# Substitutions in a minibinder against an acyl-CoA thioester hydrolase

The target was an acyl-CoA thioester hydrolase from Alphaproteobacteria, possibly a single domain of the full protein.

Target sequence: MTAQKPRPKAEPRSAYREFYEMQTRWSDMDIYGHVNNVVYMQYCDAALNRSLIAAGALELNGSTPIGVVARNSTNYFSEISYPDNVVIGVRVEHIGNTSLLWGFGIFKDGEELTAAVSEYVHVYVNRDTRRPVPLTPELRELAERLYVSASVEEL

Starting minibinder, 94 residues: HYLSSEEQLEDALRRIERVRRRVERAGDDMELILEIDVPPQPIGEGDDAEYPVILRINGPDRSDTDRPRLEEKLTYDLDREDAERLREVVRELQ

Predicted structure:
Amino acid sequence: MTAQKPRPKAEPRSAYREFYEMQTRWSDMDIYGHVNNVVYMQYCDAALNRSLIAAGALELNGSTPIGVVARNSTNYFSEISYPDNVVIGVRVEHIGNTSLLWGFGIFKDGEELTAAVSEYVHVYVNRDTRRPVPLTPELRELAERLYVSASVEEL
Amino acid sequence: HYLSSEEQLEDALRRIERVRRRVERAGDDMELILEIDVPPQPIGEGDDAEYPVILRINGPDRSDTDRPRLEEKLTYDLDREDAERLREVVRELQ
């Protein structure tokens, strides 16, 4: 009996919908010469926020709802080091009422397969009350544009 | 448009049942694999509190490939009662 859940694996660029370039910094590295895992989260957060702002789904000094990270996970496949350039692929893996499952592919520039794959569950909340709110039209439209489903519907 | 906690629970249950039936049709070497992640703390307070539940459903894909696998990764925004009900259903089906 070998019923196993799928193993995570590196993914191609075609698995993602938007891409954001970033440069590594000397200070991103740990003492072993590799980009610290926490820094990968910073790259993903930056890419996500650039997408949200461009779509009008986030206004930094406005009243748009903000995403609270409810869950995240990352799988690592290869190392990144200064002075590598990095490309972050962005997709949406599930659209809920108040939540989105964001997916990120972290690529070294010039490489076809992800060095890491990350998933974030964001719950969108009113900034003042911190209560969950429905996705705004702008956010829902962006999420639908970036949506990639792994599931297959039965016909 | 906005679904209630109860409507989201029913959607989760329907998806689980659909994959379960595919597993049964696929034969002896296939198995339903369910994973549920319910955070210990909700978002919001009181009657507005929600648990962002992650449900992973793995089973045979409709696609015609050797040993196909379907992974559905779903996020539901459930109240406490419905989140606990979904957890219980997943446990029963293990």

The site on the target included strands bearing both nonpolar residues (Ala70, Leu101, Val121, Val123) and polar or charged ones (Arg71, Glu93, His94, Glu119). Loops around Thr98 and Pro132 and both ends of the target chain completed it. The binder met this surface mainly with three strands and nearby loops.

All structures, and every gain, loss or unchanged result, were computed rather than measured. Each mutant was made from and compared with the current lead, initially the starting design. Substitutions always refer to the binder.

## Mutant 1: p.Glu71Leu

With p.Glu71Leu in place, the binder was predicted to bind the target better. On the third strand, both glutamate and leucine only grazed target Ala150 and Ser151, so local contacts did not explain the gain. Elsewhere, binder Arg67 and Pro68 picked up contacts with the target's N-terminal segment. This mutant became the current lead.

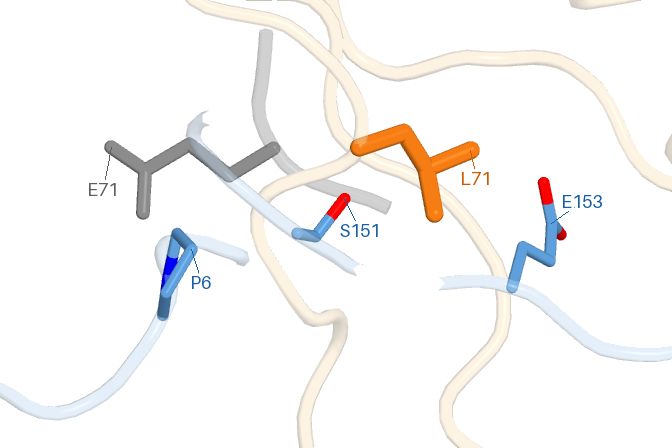
Binder p.Glu71Leu, with the old side chain in gray, the new one in orange, and target Pro6, Ser151 and Glu153 in blue. Only one of the repeated predictions is pictured each time, with dashes for its possible hydrogen bonds; the text counts only contacts that most of the models share.

## Mutant 2: p.Thr75Val

The verdict on p.Thr75Val was improved predicted binding. This third-strand residue kept its backbone hydrogen bond to target His94 and its packing against Leu101, losing only the side-chain hydrogen bond to His94. Valine has threonine's shape with a methyl replacing the hydroxyl, which probably suited the nonpolar surroundings. The substitution was carried forward.

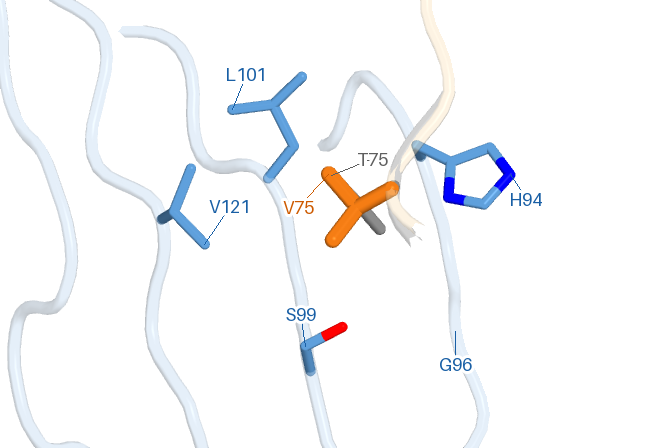
Binder p.Thr75Val with target His94, Ser99, Leu101 and Val121.

## Mutant 3: p.Ile54Tyr

Set against the current lead, p.Ile54Tyr outperformed it in the predictions. Isoleucine on the second strand had rested against target Arg71 and Val121; tyrosine lay against Arg71 and Leu101 and hydrogen-bonded to Glu119. The binder shifted, its Arg56 losing a salt bridge to target Glu119 and its Arg22 gaining one to target Glu153. The broad ring may have covered this patch better, and it was kept.

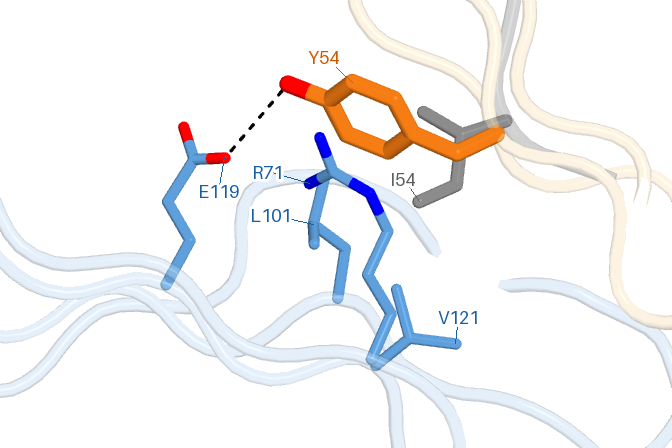
Binder p.Ile54Tyr among target Arg71, Leu101, Glu119 and Val121.

## Mutant 4: p.Glu50Ile

Carrying p.Glu50Ile, the modelled complex appeared about as stable as that of the current lead. The loop glutamate had hydrogen-bonded to target Thr98 and touched both it and Pro132. Isoleucine retained only the Pro132 contact, suggesting that the hydrogen bond added little. The substitution was set aside.

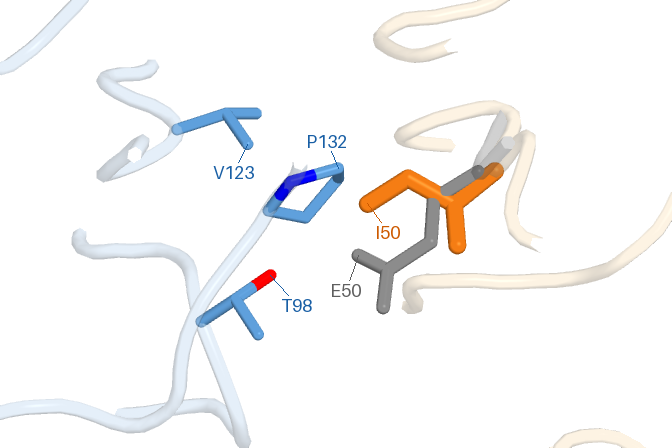
Binder p.Glu50Ile beside target Thr98, Val123 and Pro132.

## Mutant 5: p.Arg67Ser + p.Asp77Leu

For predicted binding, p.Arg67Ser + p.Asp77Leu was severely harmful. Neither residue at binder loop position 67 held a stable target contact. On the third strand, Asp77 had hydrogen-bonded to target Thr98, Ser99 and the Asn97 backbone, whereas leucine merely packed against Thr98, Val123 and Pro132. Binder Glu50 also lost contacts. Removing the polar network was the likelier cause, although neither substitution was tested alone. Both were discarded.

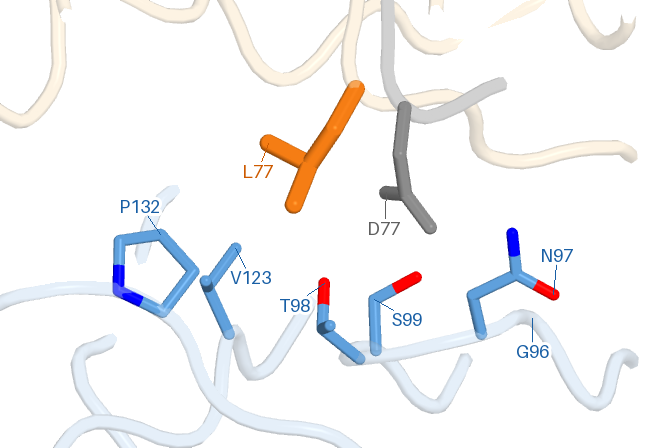
Binder p.Asp77Leu with target Asn97, Thr98, Ser99, Val123 and Pro132.

## Mutant 6: p.Leu3Phe + p.Asp61Gly

With p.Leu3Phe + p.Asp61Gly, the binder was expected to bind about equally well. Loop position 3 kept its hydrogen bond to target Asn97, made through the binder's backbone. Glycine at second-strand position 61 gave up a salt bridge to target Lys9, with no evident net cost to the pair. Neither was retained.

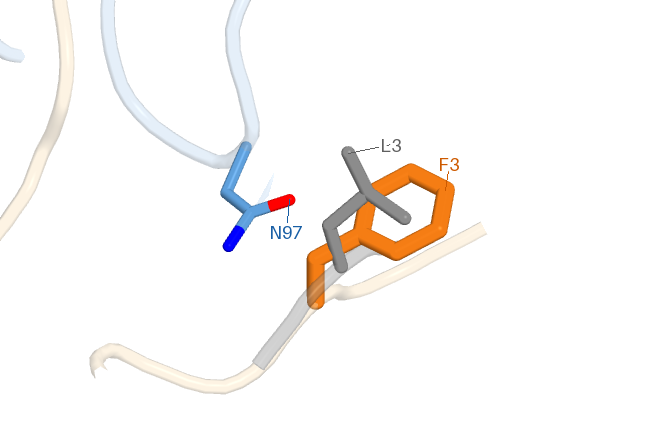
Binder p.Leu3Phe next to target Asn97.

## Mutant 7: p.Glu50Met

The computed binding verdict for p.Glu50Met was steady. Methionine lost the contacts with target Thr98, stayed against Pro132 and reached Val123. This loop position seemed to accept charged and nonpolar side chains alike. The current lead stood.

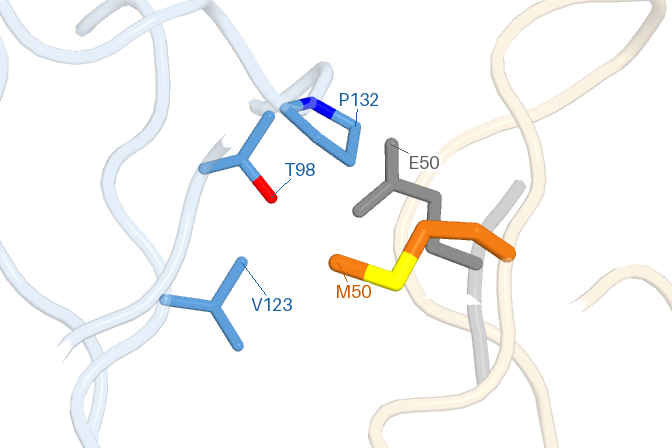
Binder p.Glu50Met beside target Thr98, Val123 and Pro132.

## Mutant 8: p.Arg69Val

In predicted standing, p.Arg69Val roughly matched the current lead. Arginine on the third strand had only skimmed target Pro6, Arg7, Ser151 and Val152, and valine just brushed Pro6 and Val152. Apparently neither side chain contributed much, and arginine stayed.

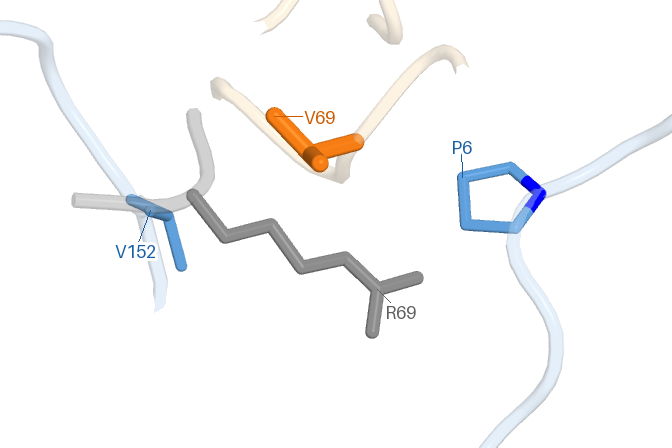
Binder p.Arg69Val near target Pro6 and Val152, with the old binder laid onto the new pose.

## Mutant 9: p.Val75Gln

Carrying p.Val75Gln, the modelled complex appeared far less stable than that of the current lead. Valine had made a backbone hydrogen bond to target His94 and sat against Val121. The mutant could not be placed reliably, so its contacts were unknown. A longer, polar side chain plausibly fitted this nonpolar spot poorly. Valine was retained.

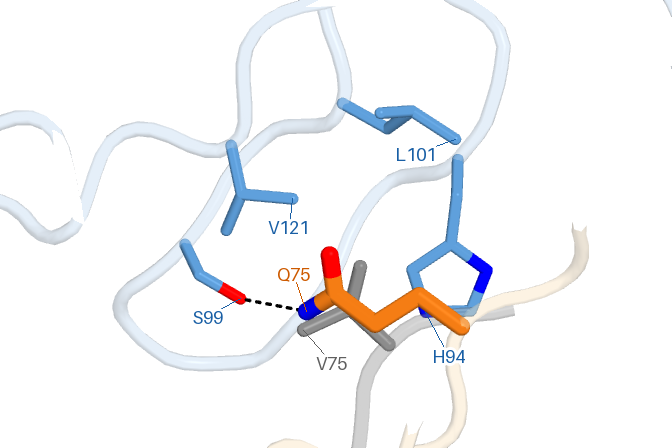
Binder p.Val75Gln with target His94, Ser99, Leu101 and Val121.

## Mutant 10: p.Leu71Lys

For predicted binding, p.Leu71Lys was inconsequential. Leucine and lysine made the same backbone-to-backbone hydrogen bond with target Ser151, an interaction that probably depended little on the side chain. The current lead was unchanged.

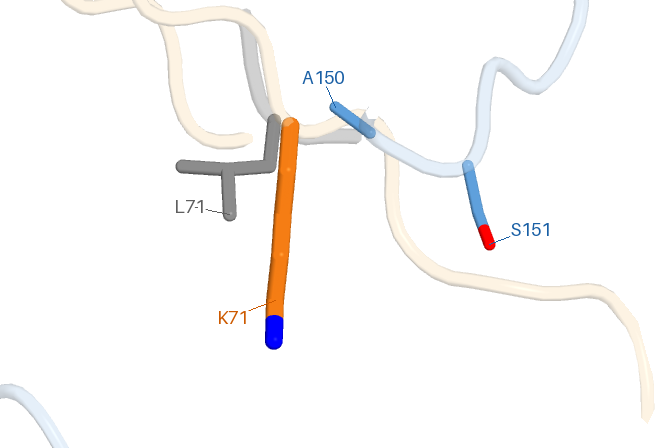
Binder p.Leu71Lys alongside target Ala150 and Ser151.

## Mutant 11: p.Arg22Asp

With p.Arg22Asp in place, the binder was predicted to bind far worse. From the first helix, arginine had formed a salt bridge with target Glu153, hydrogen-bonded to the Glu154 backbone and touched Leu155. Aspartate made no lasting contact. The bridge had also vanished harmlessly in mutants 4 and 6, so the other lost contacts, or repulsion from the target's acidic tail, may have mattered more. Arginine stayed.

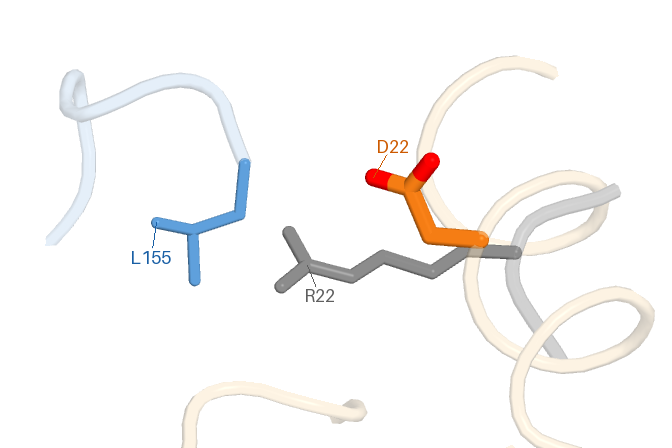
Binder p.Arg22Asp and target Leu155, with the old binder laid onto the new pose.

## Mutant 12: p.Tyr54Thr

The verdict on p.Tyr54Thr was worsened predicted binding. Threonine lost tyrosine's packing against target Arg71 and Leu101 and its hydrogen bond to Glu119, and scarcely reached Val121. The binder shifted and its Arg56 regained the bridge to target Glu119, but that apparently could not replace the ring. The mutant was dropped.

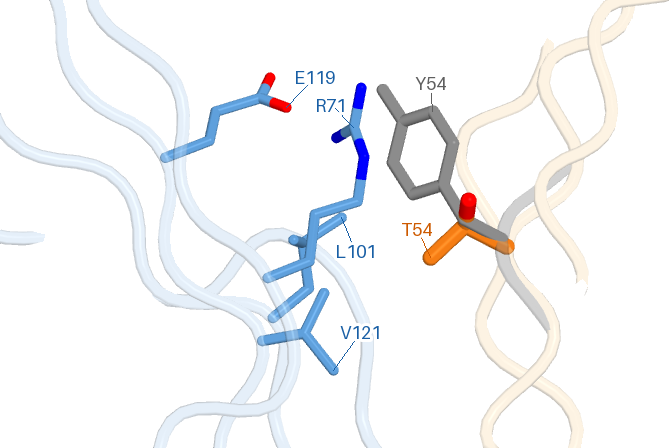
Binder p.Tyr54Thr among target Arg71, Leu101, Glu119 and Val121.

## Mutant 13: p.Ile33Val + p.Tyr54Phe

The set p.Ile33Val + p.Tyr54Phe stood about level with the current lead in the predictions. First-strand Ile33 had packed against target Gln4, Lys5 and Pro6, while valine only grazed Ala3 and Gln4. Despite a shifted pose, phenylalanine still lay against target Arg71 and Leu101, without the Glu119 hydrogen bond. This suggested that the ring mattered more than the hydroxyl, though the paired change left room for compensation. Neither was adopted.

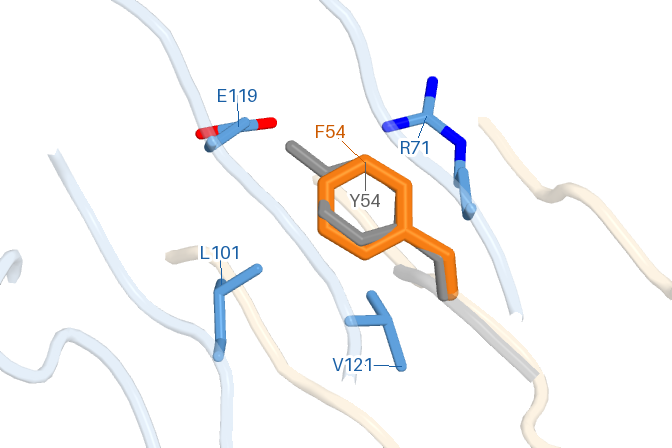
Binder p.Tyr54Phe among target Arg71, Leu101, Glu119 and Val121.

## Mutant 14: p.Ile33Phe + p.Gly59Leu + p.Leu71Glu

Carrying p.Ile33Phe + p.Gly59Leu + p.Leu71Glu, the modelled complex appeared more stable than that of the current lead. Phenylalanine kept the contacts with target Lys5 and Pro6 and exchanged Gln4 for Ala3. Second-strand Gly59 had brushed target Pro6, but leucine found no consistent partner. The restored Glu71 kept the backbone bond to target Ser151 and added packing against Ala150. No substitution could be credited individually, and all three were carried forward.

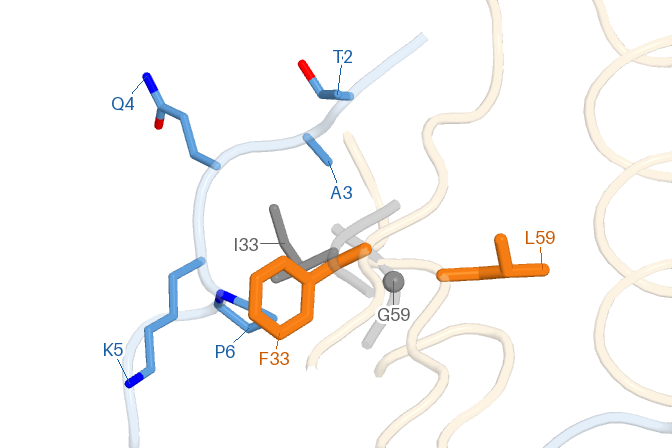
Binder p.Ile33Phe + p.Gly59Leu with target Thr2 through Pro6.

## Mutant 15: p.Lys73Ile

For predicted binding, p.Lys73Ile was very harmful. Although near target Arg91, this third-strand lysine had formed salt bridges with Glu93 and Glu119 and packed against Leu101. The isoleucine mutant yielded no trustworthy pose. A branched, uncharged side chain presumably left the target's acidic pair without a partner. Lysine was kept.

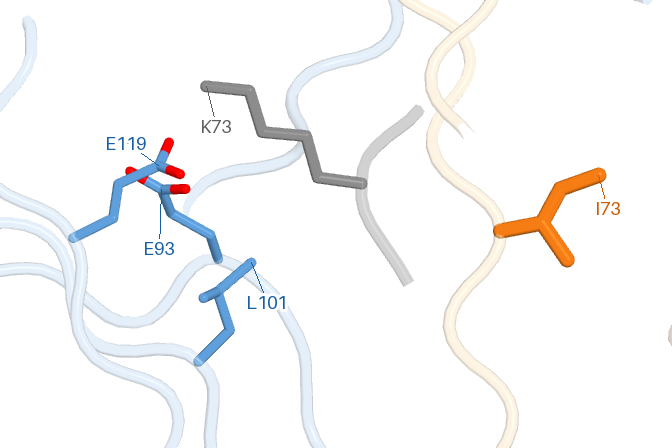
Binder p.Lys73Ile with target Glu93, Leu101 and Glu119, the mutant laid onto the earlier design's pose.

## Mutant 16: p.Tyr2Leu + p.Val23Leu + p.Val75Leu

With p.Tyr2Leu + p.Val23Leu + p.Val75Leu, the binder was expected to bind worse. Loop position 2 still touched target Asn97 and Pro134, while helix position 23 lost target Met1. Leu75 kept the backbone bond and extended its packing from target Val121 to His94, Ser99, Leu100 and Leu101. Those extra contacts may have reflected crowding, but either accompanying substitution could also have been responsible. The set was discarded.

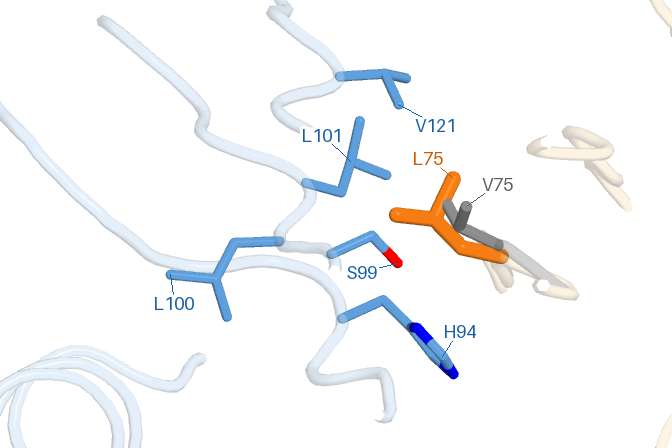
Binder p.Val75Leu with target His94, Ser99, Leu100, Leu101 and Val121.

## Mutant 17: p.Glu50Ile + p.Pro60Val

The verdict on p.Glu50Ile + p.Pro60Val was improved predicted binding. Isoleucine again lost the hydrogen bond to target Thr98 and stayed against Pro132. On the second strand, valine reached target Ala3, where proline had held no stable contact. Binder Glu35 also gained a salt bridge to target Lys5. The earlier neutral result for p.Glu50Ile pointed toward p.Pro60Val, but came from a different background and did not settle the credit. Both were kept.

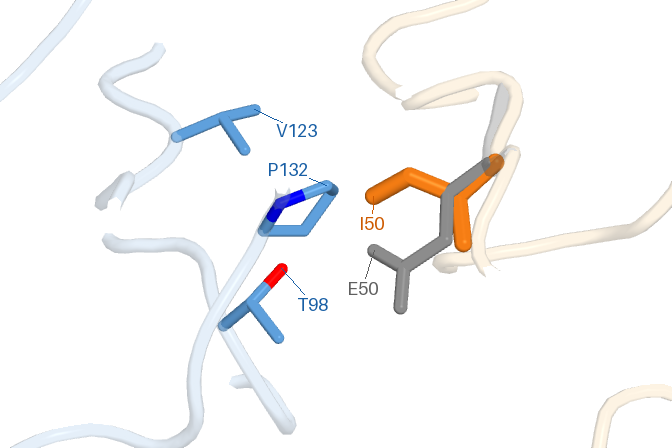
Binder p.Glu50Ile with target Thr98, Val123 and Pro132.

## The resulting design

Mutant 17 was the best overall, ranking far above the start with a confidently predicted interface. It carried p.Ile33Phe + p.Glu50Ile + p.Ile54Tyr + p.Gly59Leu + p.Pro60Val + p.Thr75Val, position 71 having returned to glutamate.

Final sequence: HYLSSEEQLEDALRRIERVRRRVERAGDDMELFLEIDVPPQPIGEGDDAIYPVYLRINLVDRSDTDRPRLEEKLVYDLDREDAERLREVVRELQ

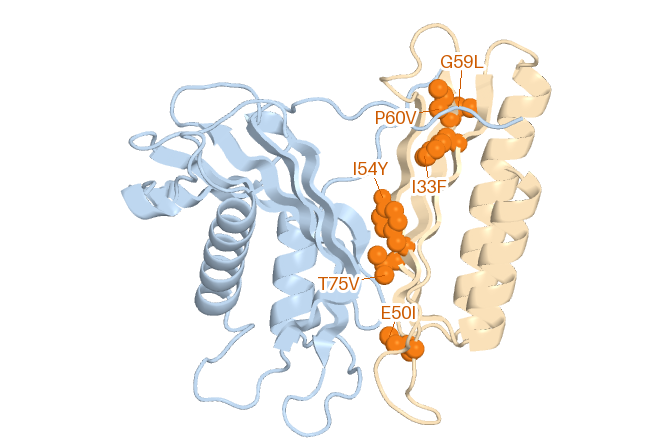
The final complex, with the target in pale blue, the binder in pale orange and side chains that differ from the start as orange spheres.

## What the target wanted from a binder

The predictions favored a third strand that matched the target's changing chemistry: lysine at binder position 73 for the acidic Glu93 and Glu119, a compact valine at 75 for the nonpolar Leu101 and Val121 patch, and probably a hydrogen-bonding aspartate at 77 for Thr98 and Ser99. They also favored an aromatic ring at binder position 54, against target Arg71 and Leu101, and arginine over aspartate at binder position 22. Nonpolar residues at binder positions 33 and 60 met the target's N-terminal segment, though their gains came only in combinations. Binder positions 3, 50, 61 and 69 tolerated the changes tried, and 71 showed no consistent preference.

The predictions argued against removing the charge at binder position 73, putting a small side chain at 54, an acid at 22 or a long polar residue at 75. Less certainly, they disfavored leucine at 75 or 77, where added packing came with weaker predicted binding.